Notes on Binding a Mycobacterial Serine/Threonine Protein Kinase

Three methionines in a row are the landmark of this site. They sit on a strand of a serine/threonine protein kinase from Mycobacterium colombiense, and their long, flexible, greasy side chains offer a binder plenty to lean on but few polar handles. The binder is a small protein of 65 residues. Every structure and every binding effect below is computed; none has been measured.

Target, possibly one domain of the full protein: MQGALRYYATMMMETNNPRTPTEAGQAVVAYRDAAAAQAQLEKIQAIWHQCANSAMTLLPAPDKKGNVAVALTVMAPVDAGGGISTIEVIAQQLSPRLGTYRAIAAKNNVLVDVMILMAETRGRGPQSALDITNFILNKIPG

Starting binder, our first parent sequence: METETLLTLVLVVFQDGEIVYGILTFTLEKKPKGELSRATKTATVKRKNGEEATVTVTIEVMDLE

The predicted pose of the binder on its target:
């Protein structure tokens, strides 16, 4: 986070639906100037393109009993318009399959990074991430 | 000990795509630059269909410069 001044993140987890819990996170990072925020956005976009259509393994936390490595499929990133990029990462080996849906954008000196974890949906996860991102961007001046 | 109070917008996403927002207040201990300050609360939100959901909300803040 080159040139970052302050990091702010919230994470929410539904606790009364143990079968299909959802998690949502949003990080907002203020940078020294707009060029720094844009540079970070472009760096992340480049990383997403390099990882597009690939497989990766999420290793379990070493202090968690019963956790196993999870195989993930990284989908191709999408230019969702309005300066927002989205990506899906799907845990194919689970039942139900779990999706991680991220959206990232920059406006003024601020980078917005949204993440949603939920059971795989036919487009609902990416749309929810996009909706949250737009809501946050509308609160940023400029 | 020095603290900071934050009014935080909370956005909760449900499996069917519904998004519900709320506002929570957190009081955080101020930390030196590069150190994370974290707080967690539970909250109840009311869905459009009248159901209540219990959520755990964690906020993290770090000053970097």
């Amino acid at each position: 986070m080159q040139g970052a001044l302050r990091y702010y993140a919230t994470m929410m987890m539904e606790t009364n639906n143990p079968r299909t819990p959802t998690e949502a996170g949003q990080a907002v990072v203020a940078y020294r100037d707009a060029a720094a925020a844009q540079a970070q956005l472009e760096k992340i976009q480049a990383i997403w393109h390099q990882c597009a259509n690939s497989a990766m393994t999420l290793l379990p936390a070493p202090d968690k009993k019963g956790n196993v490595a999870v195989a993930l499929t990284v989908m191709a990133p999408v230019d969702a318009g309005g300066g927002i990029s989205t990506i899906e990462v799907i845990a194919q080996q689970l039942s139900p399959r779990l999706g991680t849906y991220r959206a990232i954008a920059a406006k003024n000196n601020v980078l917005v990074d949204v993440m949603i974890l939920m059971a795989e949906t036919r487009g609902r996860g990416p749309q929810s991430a996009l909706d949250i991102t737009n809501f946050i961007l509308n609160k940023i001046p400029g | 000990m020095e603290t900071e109070t934050l009014l935080t917008l909370v956005l909760v996403v449900f499996q069917d795509g519904e998004i519900v927002y709320g506002i929570l207040t957190f009081t955080l201990e101020k930390k030196p630059k590069g150190e994370l300050s974290r707080a967690t609360k539970t909250a109840t939100v009311k869905r459009k269909n009248g159901e209540e959901a219990t959520v755990t909300v964690t906020i993290e803040v770090m000053d970097l410069e």

The methionines are the target's M11, M12 and M13. The binder's strand 4 pairs with their strand, backbone to backbone, from T54 opposite T15 to L64 opposite L5. The binder's strand 1 lies across M12, Q26 and a target helix containing I132 and F135. At the far end, the binder's E4 and D63 form salt bridges with the target's R6. Each mutant below is compared with the current parent sequence.

1. The first mutant is M62I+D63H, two neighbors on strand 4. I'd call it a predicted loser for binding the target, so the parent sequence stays. I62 keeps M62's backbone pairing with Y7 and its packing there. D63 had a salt bridge with R6; H63 only packs against it. The likely reason is charge: aspartate is negative and suits a positive arginine, while histidine is mostly neutral.

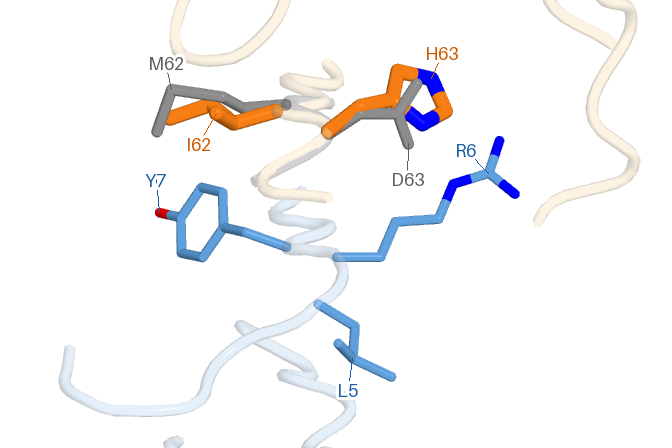
Close-up of M62I and D63H, with the old side chains in gray, the new ones in orange and the target's L5, R6 and Y7 in blue. Here and below, any dashes link polar atoms that lie close in one sampled model; some don't hold up in repeat predictions, and the text doesn't count them.

2. Next, the binder is changed by V55W+M62Y, again on strand 4. What follows for binding is a predicted impairment, and the parent sequence stays. V55 only grazes M13, E14 and T15, whereas W55 packs on M12, M13, E14 and T22. Y62 holds on to Y7 as M62 did. Elsewhere, V13 loses its backbone H-bond to T22 and F14 its packing on E14. Perhaps the bulky indole gains its own contacts at the neighbors' expense.

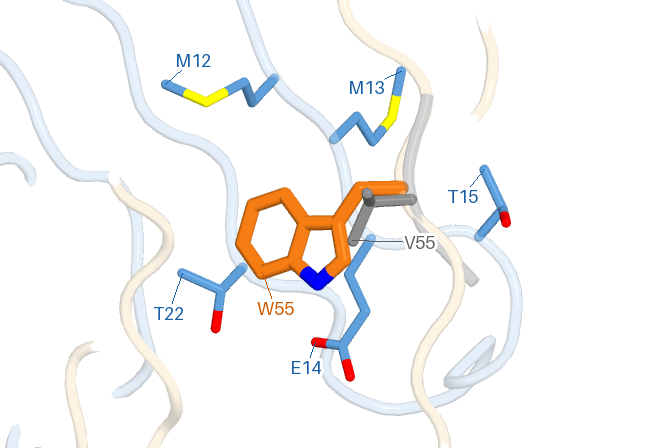
Close-up of V55W beside the target's M12, M13, E14, T15 and T22.

3. Entry L11M+E52M, on strands 1 and 4, has a predicted effect that is neutral for binding. The parent sequence stays. L11 packs on I132 and F135; M11 keeps I132 but exchanges F135 for Q26 and I136. Position 52 lies near N16 and makes little contact with either side chain. A plausible reading is that one flexible hydrophobic side chain simply stands in for another at position 11.

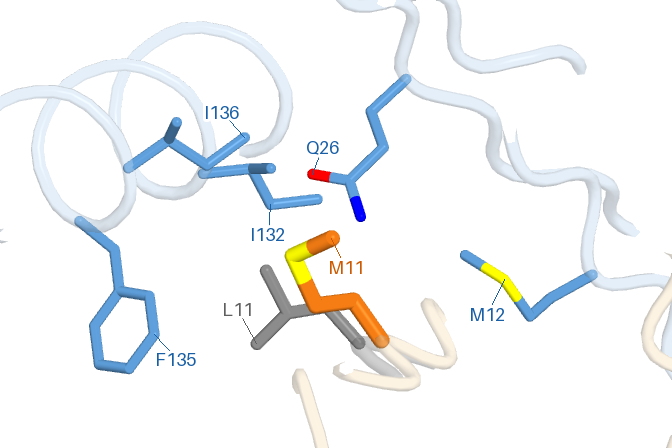
Close-up of L11M with the target's M12, Q26, I132, F135 and I136.

4. The I59V+M62F variant, on strand 4, is predicted to show weaker binding than the parent sequence, which therefore stays. V59 still packs on Y8 and T10, and F62 still pairs with and packs on Y7. The direct contacts do not explain the predicted loss. One change recurs, though: L36, in a binder loop, loses its packing on Y7, as it did in both earlier mutants with a replacement at position 62.

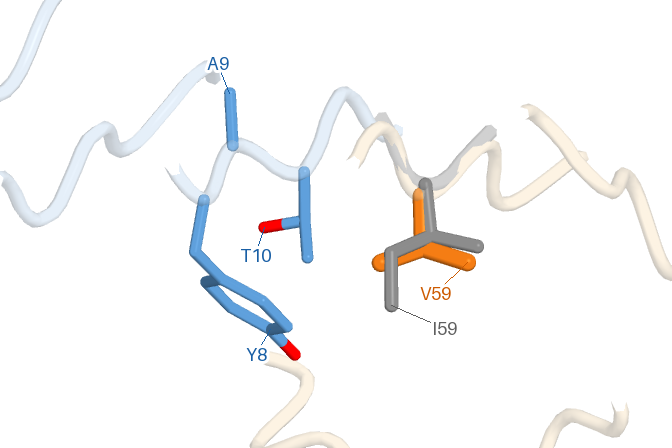
Close-up of I59V with the target's Y8, A9 and T10.

5. With V55L+T56K installed on strand 4, the binder should, by prediction, prove a superior binder. This mutant becomes the new parent sequence. V55 barely reached the target, but L55 packs on E14. K56 keeps the backbone pairing with M13 that T56 had. Leucine's extra length probably helps it reach the target without tryptophan's bulk, but the two replacements arrive together, so neither can claim the gain.

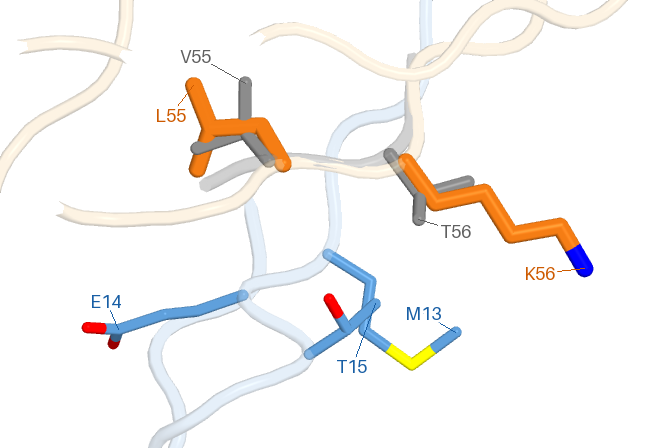
Close-up of V55L and T56K with the target's M13, E14 and T15.

6. So here's the deal with the K56T+M62E variant: it is predicted to bind the target about the same, and the parent sequence stays. T56 restores the starting residue and keeps the pairing with M13. E62 keeps both the pairing with Y7 and the packing on it. This hints that lysine was not the essential half of the previous step, though M62E could be masking a small effect.

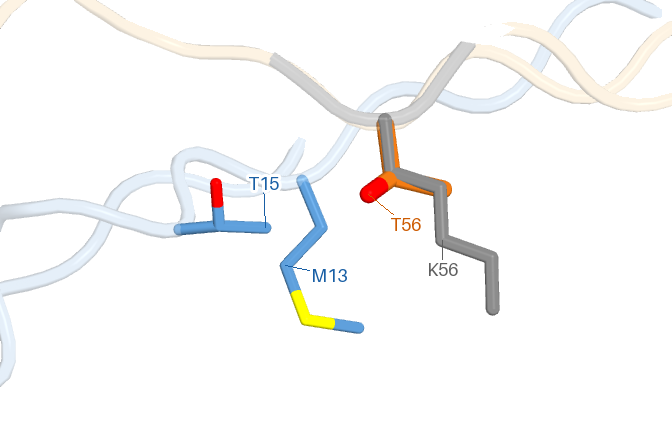
Close-up of K56T with the target's M13 and T15.

7. The next mutant is T54H+E65F, at the start of strand 4 and in the loop after it. I'd call it a predicted loser for binding the target; the parent sequence stays. H54 reproduces T54's backbone bonds to T15 and N16 and its packing on N16. F65 still packs on L5 but gives up E65's salt bridge with R32. Losing that charge pair is the clearest suspect, since phenylalanine carries no charge.

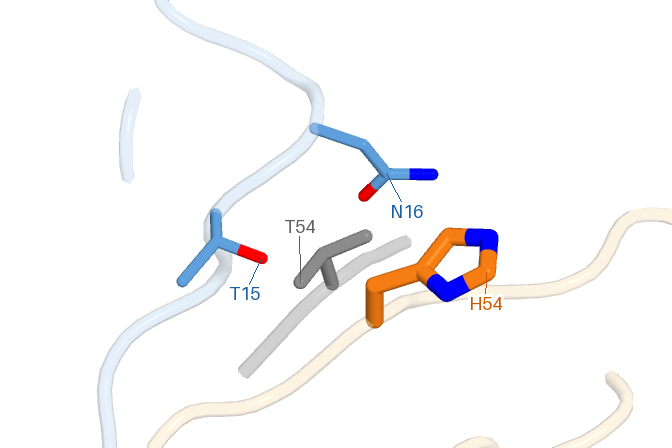
Close-up of T54H with the target's T15 and N16.

8. The binder is changed by T54N+L55R, adjacent on strand 4. What follows for binding is a predicted impairment, and the parent sequence stays. N54 loses the backbone bonds T54 made to T15 and N16 and is left merely close by. R55 still packs on E14, as L55 did, but no salt bridge forms. The lost pairing at the strand's end probably matters, although L55R may share the blame.

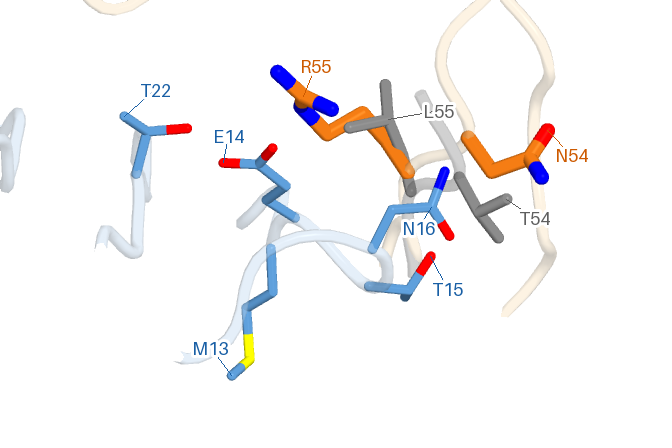
Close-up of T54N and L55R with the target's M13, E14, T15, N16 and T22.

9. Entry V10L+A53L, on strands 1 and 4, has a predicted effect that is unfavorable for binding, so the parent sequence stays. L10 packs on M12 just as V10 did, and L53 remains only near E14 and N16. The losses are next door: F14 leaves E14, Q15 leaves A119, and E52 drops its backbone H-bond to N16. Two larger side chains may be nudging their neighbors.

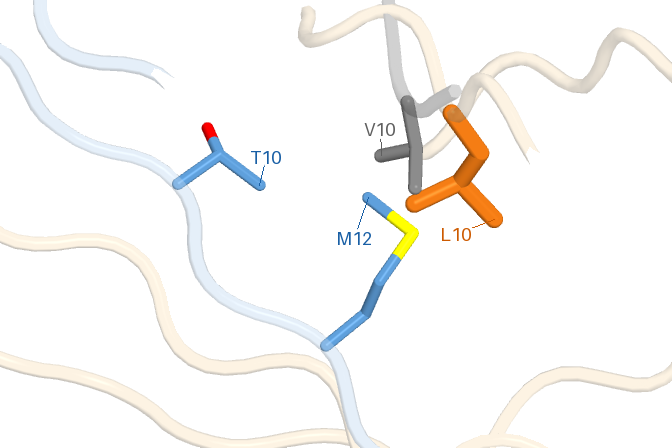
Close-up of V10L with the target's T10 and M12.

10. The Q15M+I59M variant, in the loop after strand 1 and on strand 4, is expected to show binding on par with the parent sequence, which stays. Q15 packs on M118 and A119, and its side chain H-bonds to A119's backbone. M15 gives up that bond, packs on A119 and T121, and keeps the backbone H-bond to R124. M59, like I59, stays close to A9 and T10 without firm contact. Hydrophobic packing may offset the lost polar bond.

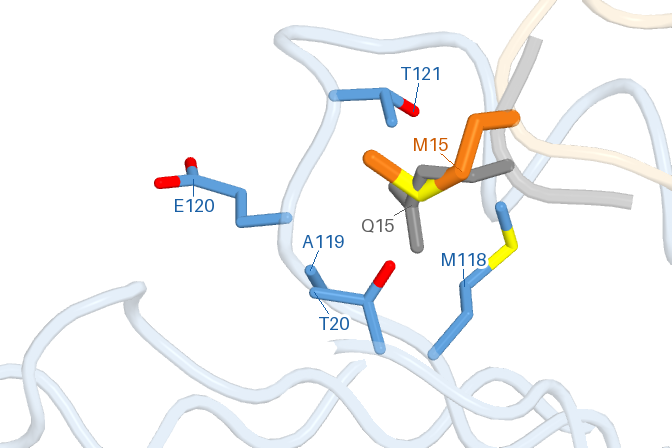
Close-up of Q15M with the target's T20, M118, A119, E120 and T121.

11. With L11E+I59T installed, on strands 1 and 4, the binder should, by prediction, prove a superior binder, and it becomes the new parent sequence. E11 gives up L11's backbone H-bond to Q26 and its packing on F135, and packs on M12 and I132 instead. T59 forms an H-bond to T10, where I59 was only nearby. That hydroxyl, which isoleucine lacks, is a reasonable source of the gain; the contacts do not show why glutamate would help.

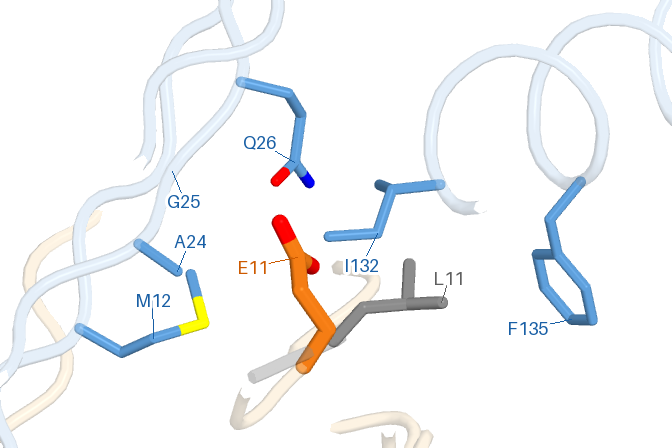
Close-up of L11E with the target's M12, A24, G25, Q26, I132 and F135.

12. So here's the deal with the V10F+Q15P variant, on strand 1 and the loop after it: it is predicted to bind the target far worse. The parent sequence stays. F10 loses V10's packing on M12. P15 loses Q15's packing on M118, its side-chain bond to A119's backbone and its own backbone H-bond to R124. Proline's rigid ring restricts the backbone, which may be why it fares worse here than methionine, but V10F clouds the comparison.

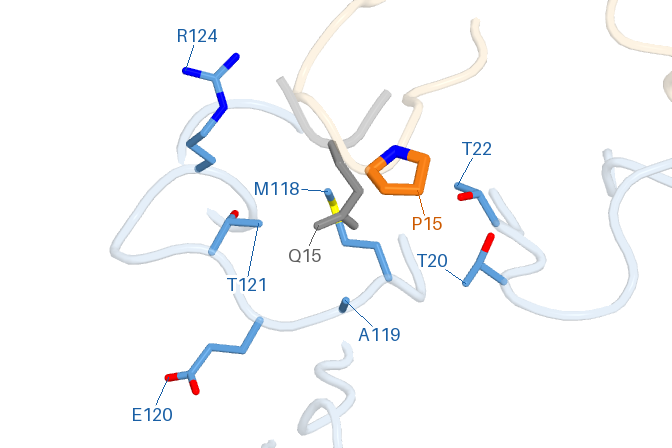
Close-up of Q15P with the target's T20, T22, M118, A119, E120, T121 and R124.

13. The next mutant is F14W+G17E, on either side of the turn between strands 1 and 2. I'd call it a predicted heavy loser for binding the target; the parent sequence stays. F14 sat near E14 and M118, while W14 packs on N17. E17 comes near T121 and R124 but forms no salt bridge. L9 loses I136 and E11 loses M12. Added bulk by the turn may be the trouble, but the pair cannot be separated.

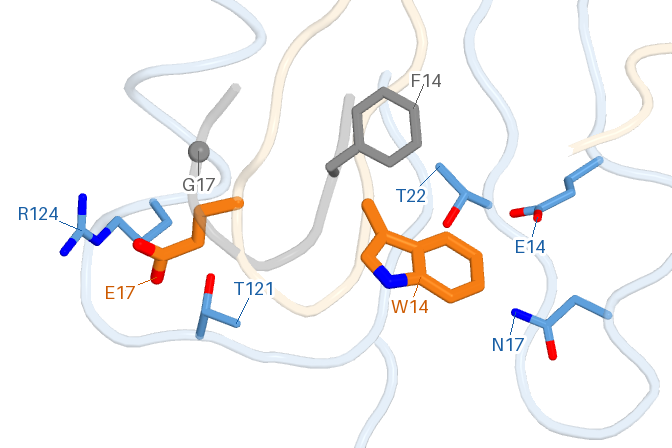
Close-up of F14W and G17E with the target's E14, N17, T22, T121 and R124.

14. The binder is changed by G17Q+V61Y, by the turn and on strand 4. What follows for binding is a large predicted impairment, and the parent sequence stays. Q17 has no steady contact with the target. V61 packs on R6 and Y8; Y61 keeps only Y8. E4 also loses its salt bridge with R6, a likely cost because it joins opposite charges. Whether G17Q or V61Y is responsible remains open.

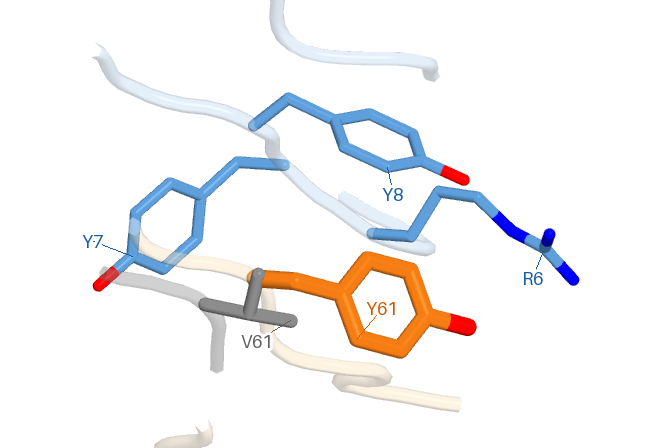
Close-up of V61Y with the target's R6, Y7 and Y8.

15. Entry V12W+V61Y, on strands 1 and 4, has a predicted effect that is favorable for binding, and it becomes the new parent sequence. V12 had no steady contact; W12 packs on M12, M13, E14, T22, E23 and A24. Y61 this time packs on both R6 and Y8, as V61 did. The broad aromatic face of W12 is the likeliest contributor. V61Y can evidently sit in an improved design, which casts some suspicion back on G17Q.

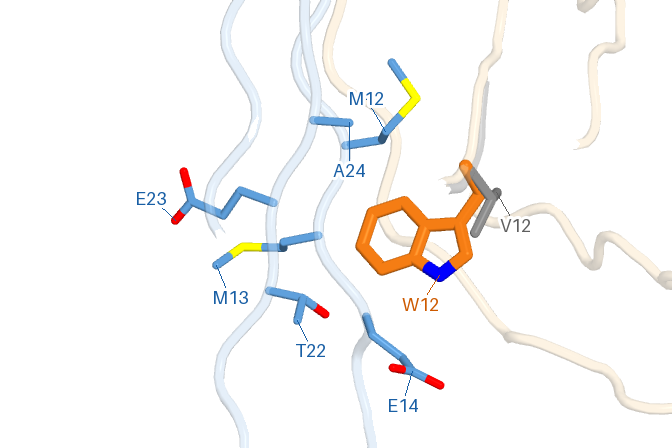
Close-up of V12W with the target's M12, M13, E14, T22, E23 and A24.

16. The L55Y+Y61F variant, on strand 4, is predicted to show far weaker binding than the parent sequence, which stays. Y55 packs on M12, M13 and E14, one more residue than L55, and F61 still packs on R6 and Y8. The damage shows elsewhere: E4 loses its salt bridge with R6, and L9 its backbone H-bond to Q26. The larger ring at 55 may crowd the site, but F61 arrived with it.

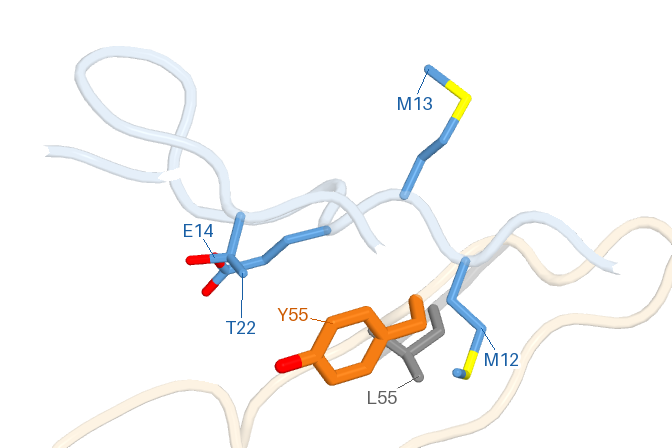
Close-up of L55Y with the target's M12, M13, E14 and T22.

The best design overall is therefore the V12W+V61Y mutant, which also carries V55L, T56K, L11E and I59T. It is predicted to bind far better than the starting binder.

Final binder: METETLLTLVEWVFQDGEIVYGILTFTLEKKPKGELSRATKTATVKRKNGEEATLKVTTEYMDLE

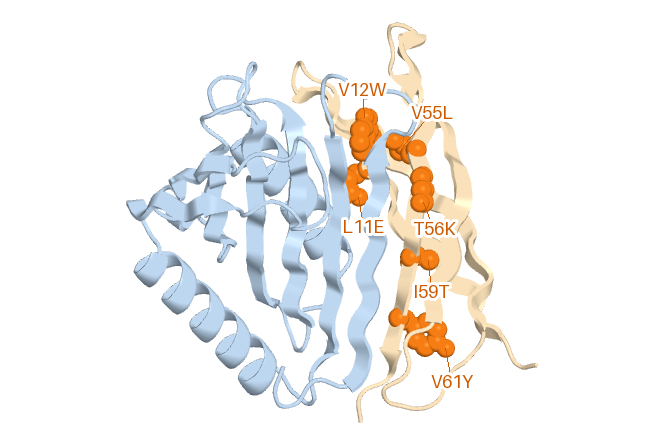
The whole final complex, with the target in pale blue, the binder in pale orange and the side chains that differ from the start as orange spheres.

What does this target want from a binder? The predictions favor, first, a strand that pairs with the target from L5 to T15. Positions 54, 56, 58, 60, 62 and 64 carry that pairing. Threonine at 54 outdoes histidine and asparagine, each tested with a partner. At 62, methionine is never beaten: isoleucine, tyrosine and phenylalanine all came in losing pairs, glutamate in a neutral one.

Second, they favor hydrophobic cover over the methionines, in the right size at each place. Tryptophan suits position 12, but at 55 leucine looks better than tryptophan, tyrosine or arginine. At 10, valine is the safe choice over leucine or phenylalanine. More contact at one residue does not guarantee a better design, as W55 and Y55 both show.

Third, they favor acids facing the arginines: E4 and D63 toward R6, and E65 toward R32. Threonine at 59 adds a polar link to T10, and tyrosine at 61 covers R6 and Y8 in the best design. Position 11 accepts methionine and glutamate as well as leucine.

Finally, be wary around the turn. Keep glycine at 17 and phenylalanine at 14, and avoid proline at 15, where glutamine or methionine serves. These cautions rest on paired replacements, so each is a strong hint rather than a settled rule.